The target is a bacterial protein containing an ABM domain, and the sequence used here may be only that domain. Its site is a helical face rich in charged side chains, together with an adjoining loop and strand.

Target sequence: MILELARIDIKESTNAEFEAALEKAKGVISQAKGFQKISVKKCIEQANRYILLIEWDTLEDHTIGFRESELFKEWRALIGPFFLEPPLVQHYI

Starting antibody Fv: VH: QVQLVQSGAEVKKPGASVKVSCKASGYTGTRIFFHWVRQAPGQGLEWMGETLLKTGVTTYNEKFKGKATMTRDTSTSTAYMELSSLRSEDTAVYYCTIDKKGILPEDYWGQGTLVTVSS VL: DIVMTQTPLSLSVTPGQPASISCRSSQSLVSSDGFYFLEWYLQKPGQSPKLLIYKVSKRYSGVPDRFSGSGSGTGFTLKISRVEAEDVGVYYCFQSLFYPDTFGGGTKLEIK

Predicted structure:
């Protein structure tokens, strides 16, 4: 099991729209091979900051399998327009 | 084999609008992102936006927000881009394309549609 | 927006000689976990653009092995080991890490 942590800062005043888009995006990523679980946390101190905690069977299921899939394109199209800057992504064991 | 065929060249006067079409054939799914790319005469390539055939979800380059309206018809696998309030600086070739950018690529481009805006 | 700056603007090469084209991005094109969102396209005279290289260094199907891509972070290079007449056209680098997707300004390759 590999834990992906993604820190996402979104454009100001788009929280409700982003959260709605993210609910749809959960349906997309859940179809990926090796996907186990996703949790979303909103930063208390910075209203435009979110952390996604995503569990994968293997690192390669995320970094190769998902990233090279049509599912990733749909994921990006759903939530990518809200990003203020590229997400910071790290993996943990 | 996937093929993208665009509508023919258009000549318009300032203030008019134009709707360019792009039909995909040879692909059996609806999870296709159509992209629109502009090339003004003698200039480089400029990404305008994308639309998912299945749902119509559209992301615009902010530069073209309000100028371009991107739509699609799922039943005919056709993407559309309408340009409104045309000005001479809108004269360009407009390409449609589908690909998996940043992912394992499928790279198909339409032949381009020349839109000429002249008084 | 991520600005993609290509150098040189134009290049004139004797057939059989190497060519090198540079692309610099205003911010890193690698995700924090090591994926690159950098591609190279060739637009031959009178034609639509065609993909040459994706993920910095991967050749697209049918692209001759004389084409190679390299780079990391914000600096990228397309090399042609031996230029042929069919390589004439305008080369564009392209990023899709962050919306809006952006092209470089282009590099025109000509034969001497």
């Amino acid at each position: 099991m590999i834990l992906e942590l993604a820190r996402i800062d979104i454009k100001e005043s788009t929280n409700a729209e982003f959260e709605a888009a993210l609910e749809k995006a959960k349906g997309v990523i859940s179809q990926a091979k090796g996907f186990q679980k996703i949790s979303v946390k909103k930063c208390i101190e910075q209203a435009n900051r979110y952390i996604l905690l995503i569990e994968w069977d293997t690192l390669e299921d995320h970094t190769i399998g998902f990233r090279e899939s049509e599912l990733f394109k749909e994921w990006r199209a759903l939530i990518g327009p809200f990003f203020l800057e590229p997400p910071l992504v790290q993996h943990y064991i | 084999q996937v093929q993208l065929v665009q509508s023919g060249a258009e000549v318009k006067k300032p203030g008019a609008s134009v709707k360019v079409s792009c039909k995909a054939s040879g692909y059996t799914g609806t999870r296709i992102f159509f992209h629109w790319v502009r090339q003004a005469p003698g200039q480089g390539l400029e990404w305008m936006g994308e639309t998912l055939l299945k749902t119509g979800v559209t992301t615009y380059n902010e530069k073209f927000k309000g100028k371009a309206t991107m739509t699609r018809d799922t039943s005919t696998s056709t993407a559309y881009m309408e340009l409104s309030s045309l000005r001479s600086e809108d004269t360009a070739v407009y390409y449609c394309t589908i690909d998996k950018k940043g992912i394992l690529p499928e790279d198909y481009w339409g032949q381009g549609t020349l839109v000429t805006v002249s008084s | 927006d991520i600005v993609m700056t290509q150098t040189p603007l134009s290049l004139s090469v004797t057939p059989g000689q190497p060519a090198s084209i540079s692309c610099r991005s205003s911010q890193s094109l690698v995700s924090s976990d090591g994926f690159y969102f950098l591609e190279w396209y060739l637009q031959k005279p009178g034609q639509s653009p065609k993909l040459l290289i994706y993920k910095v260094s991967k050749r697209y199907s049918g692209v001759p092995d004389r084409f190679s891509g390299s780079g990391s972070g914000t600096g990228f290079t397309l090399k042609i080991s031996r230029v042929e007449a069919e390589d004439v056209g305008v080369y564009y680098c392209f990023q899709s890490l962050f919306y809006p997707d952006t092209f470089g300004g282009g590099t025109k390759l000509e034969i001497k």

Structures and effects on binding all come from computational prediction, and none has been measured at the bench. Numbering runs sequentially along each chain, and residues without a heavy-chain or light-chain label belong to the target.

In the starting model, light-chain Asp33, Lys55 and Asp101 form salt bridges with target Arg67, Glu68 and Arg76, respectively, while heavy-chain Arg31 pairs with Glu74. Heavy-chain Phe33 and light-chain Tyr99 lie along the helix, and light-chain Phe98 covers the loop from Phe83 to Pro86. This design is the first lead.

As a variant of the current lead, light-chain F35S+S96H+F98R is predicted to be a far weaker binder. In the lead, the two phenylalanines rest against Arg67 and the loop, and the serine makes a backbone hydrogen bond with Arg76. The variant cannot be placed reliably on the target. Trading two aromatic surfaces for polar groups is a plausible cause, but no substitution can be singled out.

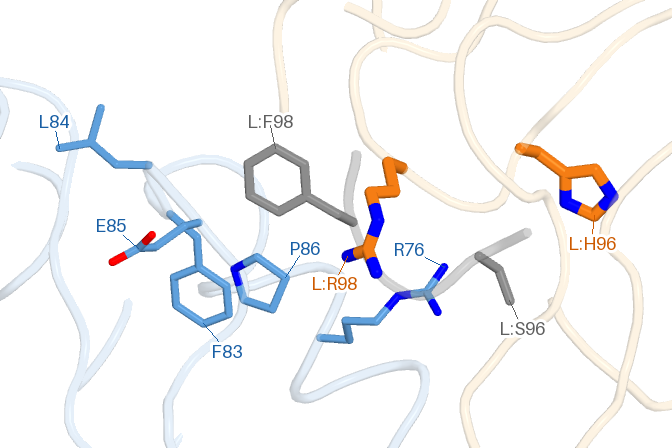
Light-chain F98R+S96H beside Arg76 and Phe83 to Pro86, with old side chains gray, new ones orange and target residues blue. Throughout, dashed lines are the polar contacts of just the one model drawn; the text follows the consensus of the predictions, so the two can differ.

If light-chain S96D+L97Y were made, binding would probably be improved. The leucine only grazes Arg76 and Pro86, whereas the tyrosine settles against Pro86, and proline rings are good partners for aromatic faces. The aspartate keeps the backbone hydrogen bond to Arg76 and adds negative charge near a basic patch. Either could help. Elsewhere, heavy-chain Arg31 gains contact with Leu71, and light-chain Ser32 loses its packing against Val89. This variant becomes the current lead.

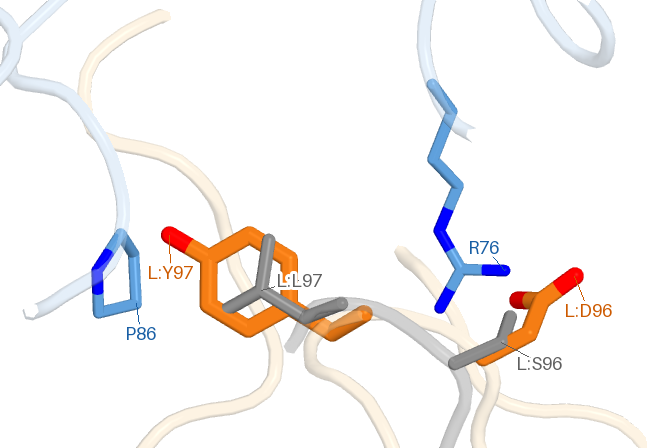
Light-chain S96D+L97Y with target Arg76 and Pro86.

The way I read the prediction, heavy-chain F33Y with light-chain F35Y+F37Y is a loss for binding. All three tyrosines find hydrogen bonds: heavy-chain Tyr33 to the backbone of Glu70 and Glu74, light-chain Tyr35 to Glu68, and light-chain Tyr37 to Arg67. However, the heavy-chain ring leaves Ala77, and heavy-chain Arg31 leaves Leu71. The new bonds may not repay the lost packing and the cost of stripping water from the hydroxyls. The lead stands.

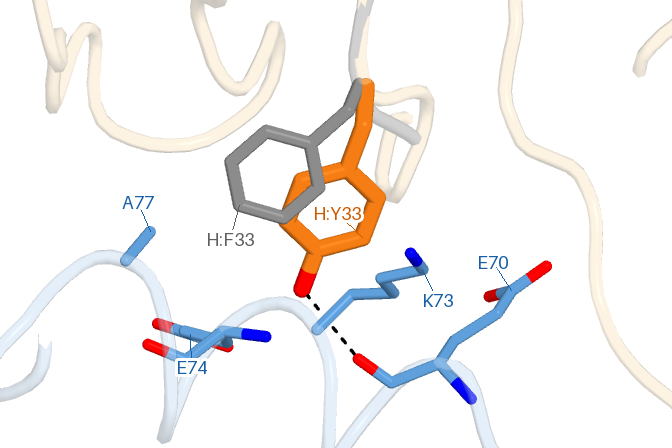
Heavy-chain F33Y with target Glu70, Lys73, Glu74 and Ala77.

Predicted affinity (heavy-chain F33K with light-chain F98I): a steep decline from the current lead. One ring is removed from Lys73, Glu74 and Ala77, the other from the loop, and no dependable complex emerges. A lysine beside Lys73 could be repelled, although its effect cannot be separated from that of the isoleucine. Neither is kept.

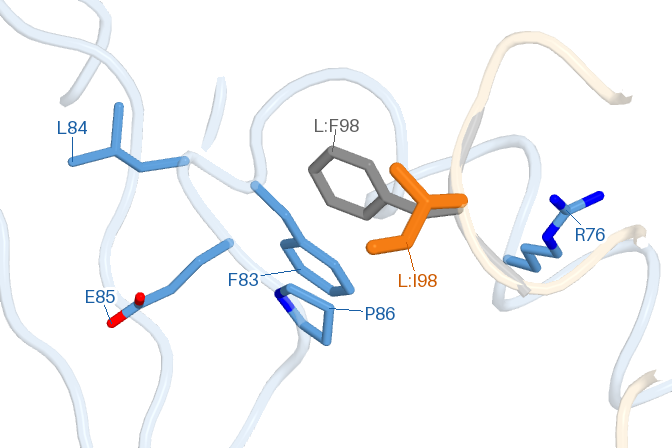
Light-chain F98I laid onto the earlier design's pose, with Arg76 and Phe83 to Pro86.

Heavy-chain R31S with light-chain F35Y+F37Y is modelled as about as effective a binder as the current lead, which stays. The serine gives up the arginine's contacts with Gln31, Leu71 and Glu74 and only brushes Glu70, but heavy-chain Lys54 takes over the Glu74 salt bridge, perhaps compensating. The tyrosines sit much as the phenylalanines do, although light-chain Lys55 loses packing against Glu68. Their tolerance here casts suspicion on heavy-chain F33Y in the earlier triple-tyrosine variant.

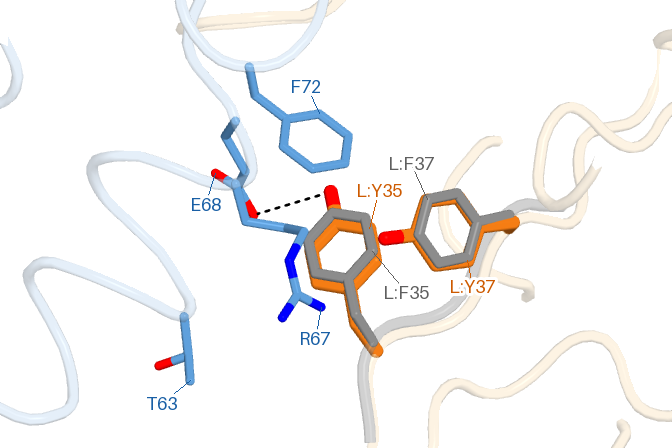
Light-chain F35Y+F37Y with target Thr63, Arg67, Glu68 and Phe72.

With light-chain Y97N+D101H, binding is expected to be severely compromised. The histidine finds no lasting partner to replace the aspartate's salt bridge with Arg76. The asparagine makes a backbone hydrogen bond to Arg76 but abandons Pro86. Other light-chain contacts also go: Asp33 with target His91, Asp96 with target Arg76, and Phe98 with target Phe83. This spread suggests that the original residues help seat the light chain, and both stay.

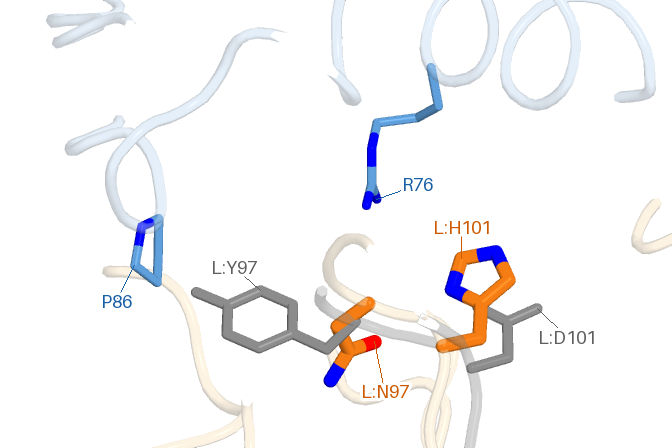
Light-chain Y97N+D101H with target Arg76 and Pro86.

As I see the model, heavy-chain G102L with light-chain K55Y+D101A is a large loss for binding and is set aside. The light-chain substitutions remove the salt bridges to Glu68 and Arg76, and leucine adds bulk where glycine skims Glu68. Lost charge pairing and crowding are both possible, but the variant's placement is too uncertain to tell.

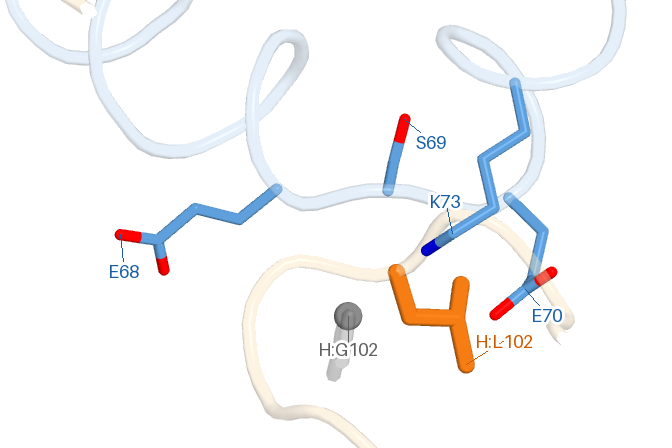
Heavy-chain G102L laid onto the earlier design's pose, with Glu68, Ser69, Glu70 and Lys73.

Computed affinity (light-chain F35Y+F98L): a large improvement over the current lead. The tyrosine preserves the ring's contacts with Arg67 and Glu68. The leucine holds Glu85 and Pro86 while releasing Phe83 and Leu84, and heavy-chain Arg31 slips off Leu71. These contacts do not explain the gain. Since light-chain F35Y brings no evident benefit in earlier combinations, a more comfortable fit of leucine against the loop is possible but unproven. Both substitutions are carried forward.

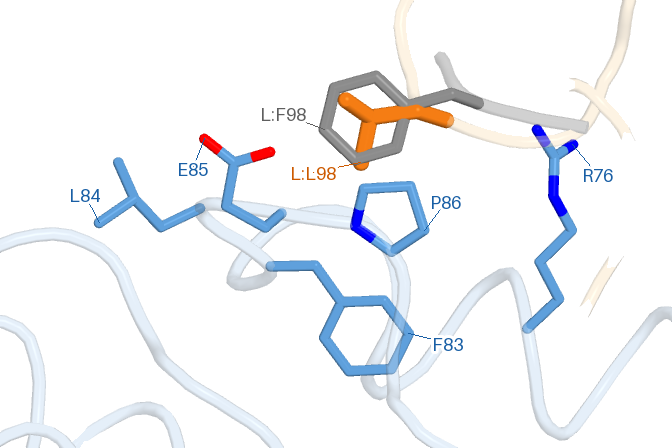
Light-chain F98L with target Arg76 and Phe83 to Pro86.

Relative to this new lead, heavy-chain F33Y+K101L is a much weaker predicted binder and is dropped. The leucine leans on Lys73, which the lysine hardly reaches. The tyrosine hydrogen bonds to the Lys73 backbone and keeps Ala77, but loses Glu74. Again a hydroxyl at this position accompanies lost packing and a decline, suggesting that the helix prefers a plain phenyl ring here.

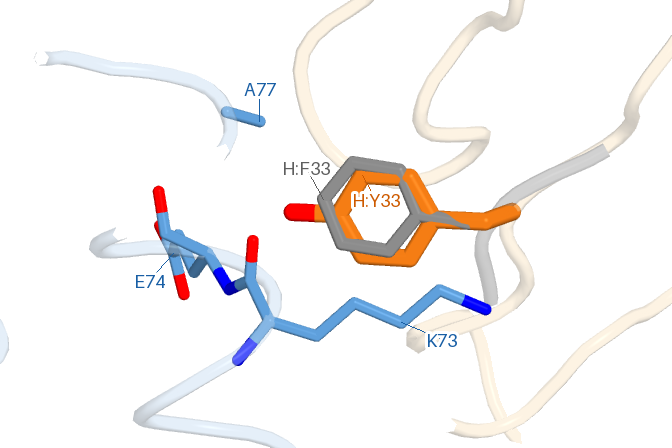
Heavy-chain F33Y with target Lys73, Glu74 and Ala77.

If heavy-chain K101S and light-chain D96N were made, the model expects binding to suffer. The serine gains contact with Lys73, and the asparagine retains the backbone hydrogen bond to Arg76, so the contacts show no obvious defect. Neutralizing the aspartate may weaken attraction to these two basic residues. The lead is unchanged.

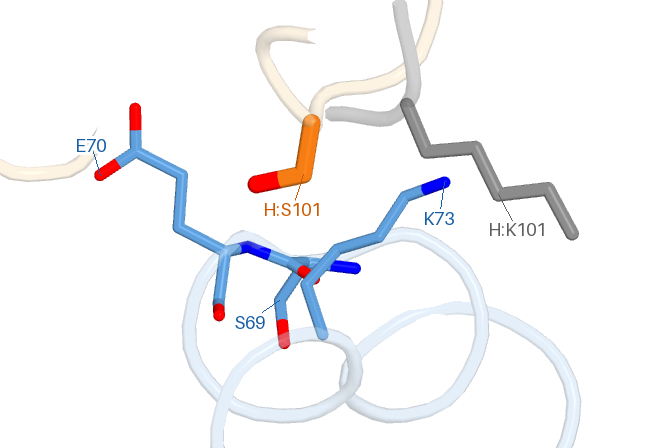
Heavy-chain K101S with target Ser69, Glu70 and Lys73.

To my eye, heavy-chain T55S+I103V is a non-event for predicted binding. The threonine and isoleucine make only glancing contact with Glu74 and Glu68, respectively, and their shorter replacements have no consistent partner. The trimmed methyl groups seem to contribute little, and the variant is not adopted.

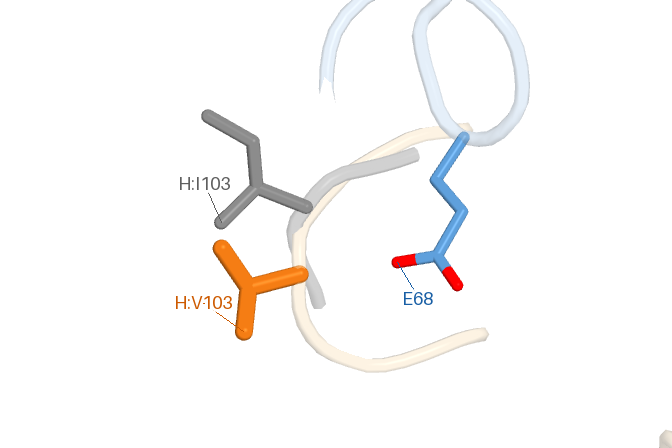
Heavy-chain I103V with target Glu68.

Modelled affinity (light-chain S32W+Y97N): a decline from the current lead, which is retained. Tryptophan spreads over His62, Thr63, Arg67, Val89 and His91 but sacrifices the serine's hydrogen bond to the Val89 backbone. Asparagine again exchanges Pro86 packing for a backbone hydrogen bond to Arg76. Light-chain Asp33 loses His91, light-chain Leu98 loses Pro86, and the Glu68 salt bridge breaks. The broad new surface apparently cannot offset the disturbed contacts around it.

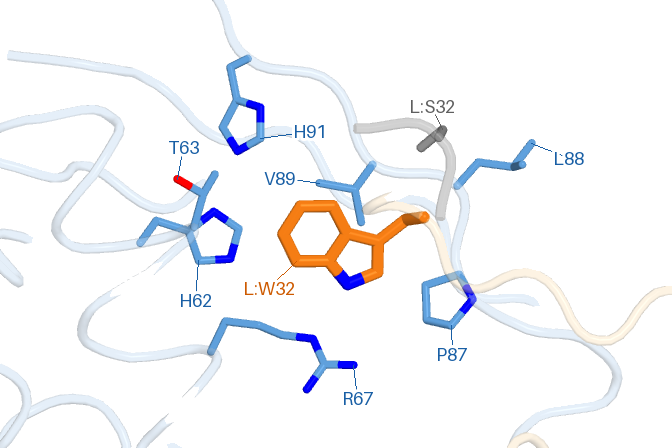
Light-chain S32W with target His62, Thr63, Arg67, Val89 and His91.

Heavy-chain G102N with light-chain F37L+Y99R is computed to be a far weaker binder than the current lead and is discarded. In the lead, the glycine lies close to Glu68, Ser69 and Lys73, the phenylalanine meets Phe72, and the tyrosine covers Arg76, Ala77, Gly80 and Pro81. The variant has no trustworthy binding geometry. Replacing a flat ring with a positive charge beside Arg76 is one likely problem, though the other substitutions may contribute.

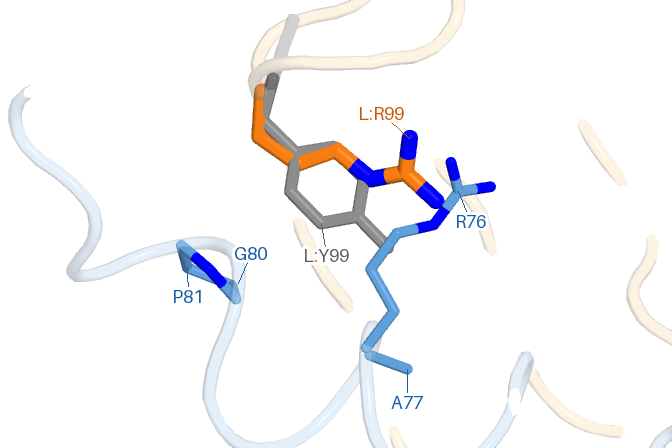
Light-chain Y99R with target Arg76, Ala77, Gly80 and Pro81.

If heavy-chain L52Y and light-chain S31V+F37R were made, predicted binding would be essentially untouched. The tyrosine adds a hydrogen bond to Glu74, the valine loses a faint Arg67 contact, and the arginine trades Phe72 for an unfavorable approach to Lys73. The heavy chain gains a salt bridge to Glu70 and backbone hydrogen bonds to Ser69 and Arg67, while other binder rings lose contact with Glu68, Glu74 and Ala77. Gains and losses appear to cancel, so the lead stays.

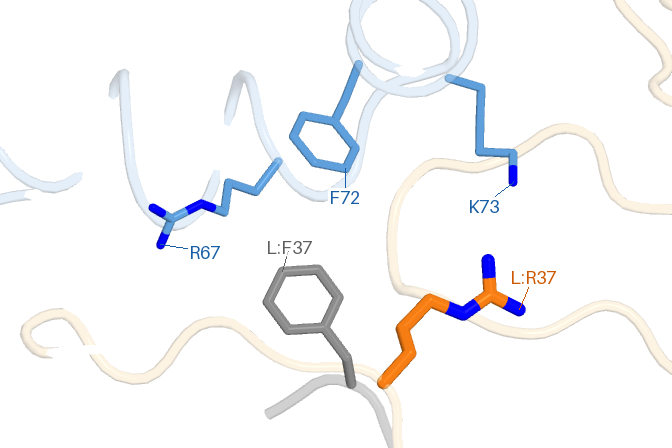
Light-chain F37R with target Arg67, Phe72 and Lys73.

I read heavy-chain V57L+K101L with light-chain F37Y as a gain for modelled binding. Heavy-chain Leu57 keeps the valine's contact with Ala77 and extends to Leu78, a natural hydrophobic match. Heavy-chain Leu101 rests against Glu70 and removes a positive charge near Lys73. The tyrosine only brushes Arg67 and Phe72, so the leucines are the likelier contributors, although neither is isolated. All three enter the lead.

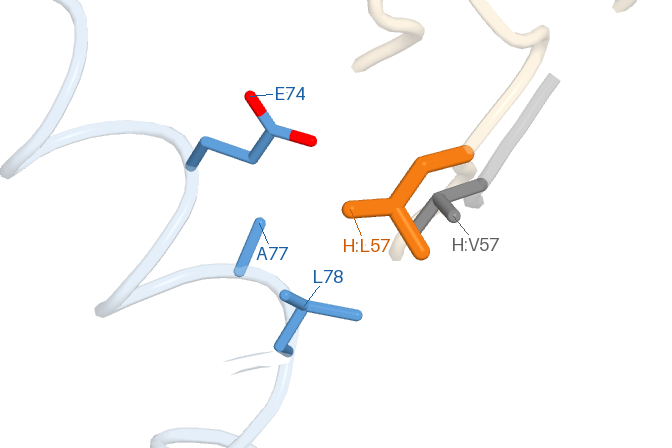
Heavy-chain V57L with target Glu74, Ala77 and Leu78.

Expected affinity (heavy-chain D99N with light-chain Y97L): no real departure from the current lead. Leucine maintains the Pro86 contact, so a ring seems unnecessary in this setting. The asparagine draws back from Lys73, light-chain Asp96 loses its salt bridge to that lysine, and heavy-chain Leu101 leaves Glu70. New contacts from heavy-chain Lys100 to Glu70 and light-chain Ser32 to Leu88 may compensate. Neither substitution is kept.

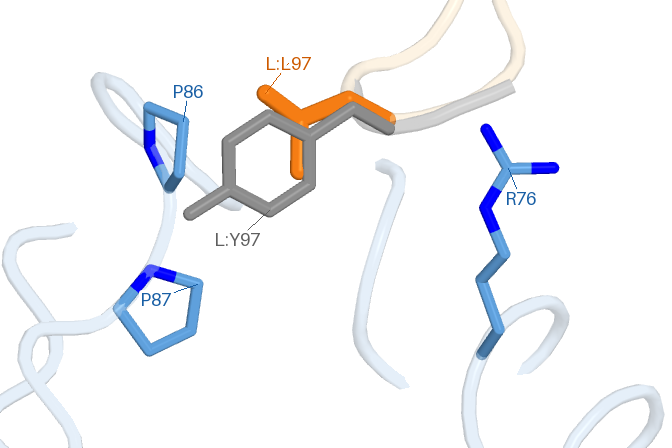
Light-chain Y97L with target Arg76, Pro86 and Pro87.

The best design overall carries heavy-chain V57L+K101L and light-chain F35Y+F37Y+S96D+L97Y+F98L. It is predicted to bind far better than the start, with a confidently modelled interface.

Final design: VH: QVQLVQSGAEVKKPGASVKVSCKASGYTGTRIFFHWVRQAPGQGLEWMGETLLKTGLTTYNEKFKGKATMTRDTSTSTAYMELSSLRSEDTAVYYCTIDKLGILPEDYWGQGTLVTVSS VL: DIVMTQTPLSLSVTPGQPASISCRSSQSLVSSDGYYYLEWYLQKPGQSPKLLIYKVSKRYSGVPDRFSGSGSGTGFTLKISRVEAEDVGVYYCFQDYLYPDTFGGGTKLEIK

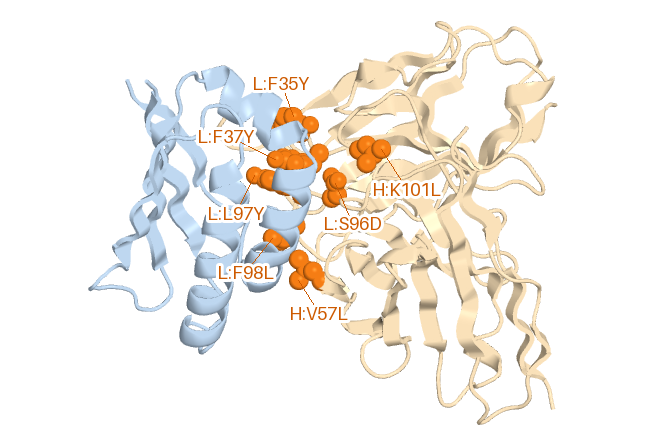
The whole final complex, with the target pale blue, the binder pale orange and side chains that differ from the start as orange spheres.

The predictions favor a binder that matches the site's charges and covers its nonpolar patches. For the charges, that means aspartates at light-chain 33, 96 and 101 facing target Arg67, Lys73 and Arg76, and lysine at light-chain 55 facing Glu68. Along the helical face, they favor heavy-chain Phe33, leucines at heavy-chain 57 and 101, and tyrosines at light-chain 35 and 99. Around Pro86 they favor leucine at light-chain 98 and tyrosine or leucine at light-chain 97, with the small light-chain Ser32 bonding to the strand backbone.

Heavy-chain 31, 55 and 103 and light-chain 37 appear more forgiving. The substitutions to avoid, each judged only in combination, are tyrosine or lysine at heavy-chain 33, larger residues at heavy-chain Gly102, asparagine at light-chain 97, arginine at light-chain 98 or 99, and loss of the acid at light-chain 96 or 101. Extra hydrogen bonds or bulk bring no predicted benefit here when they displace established contacts.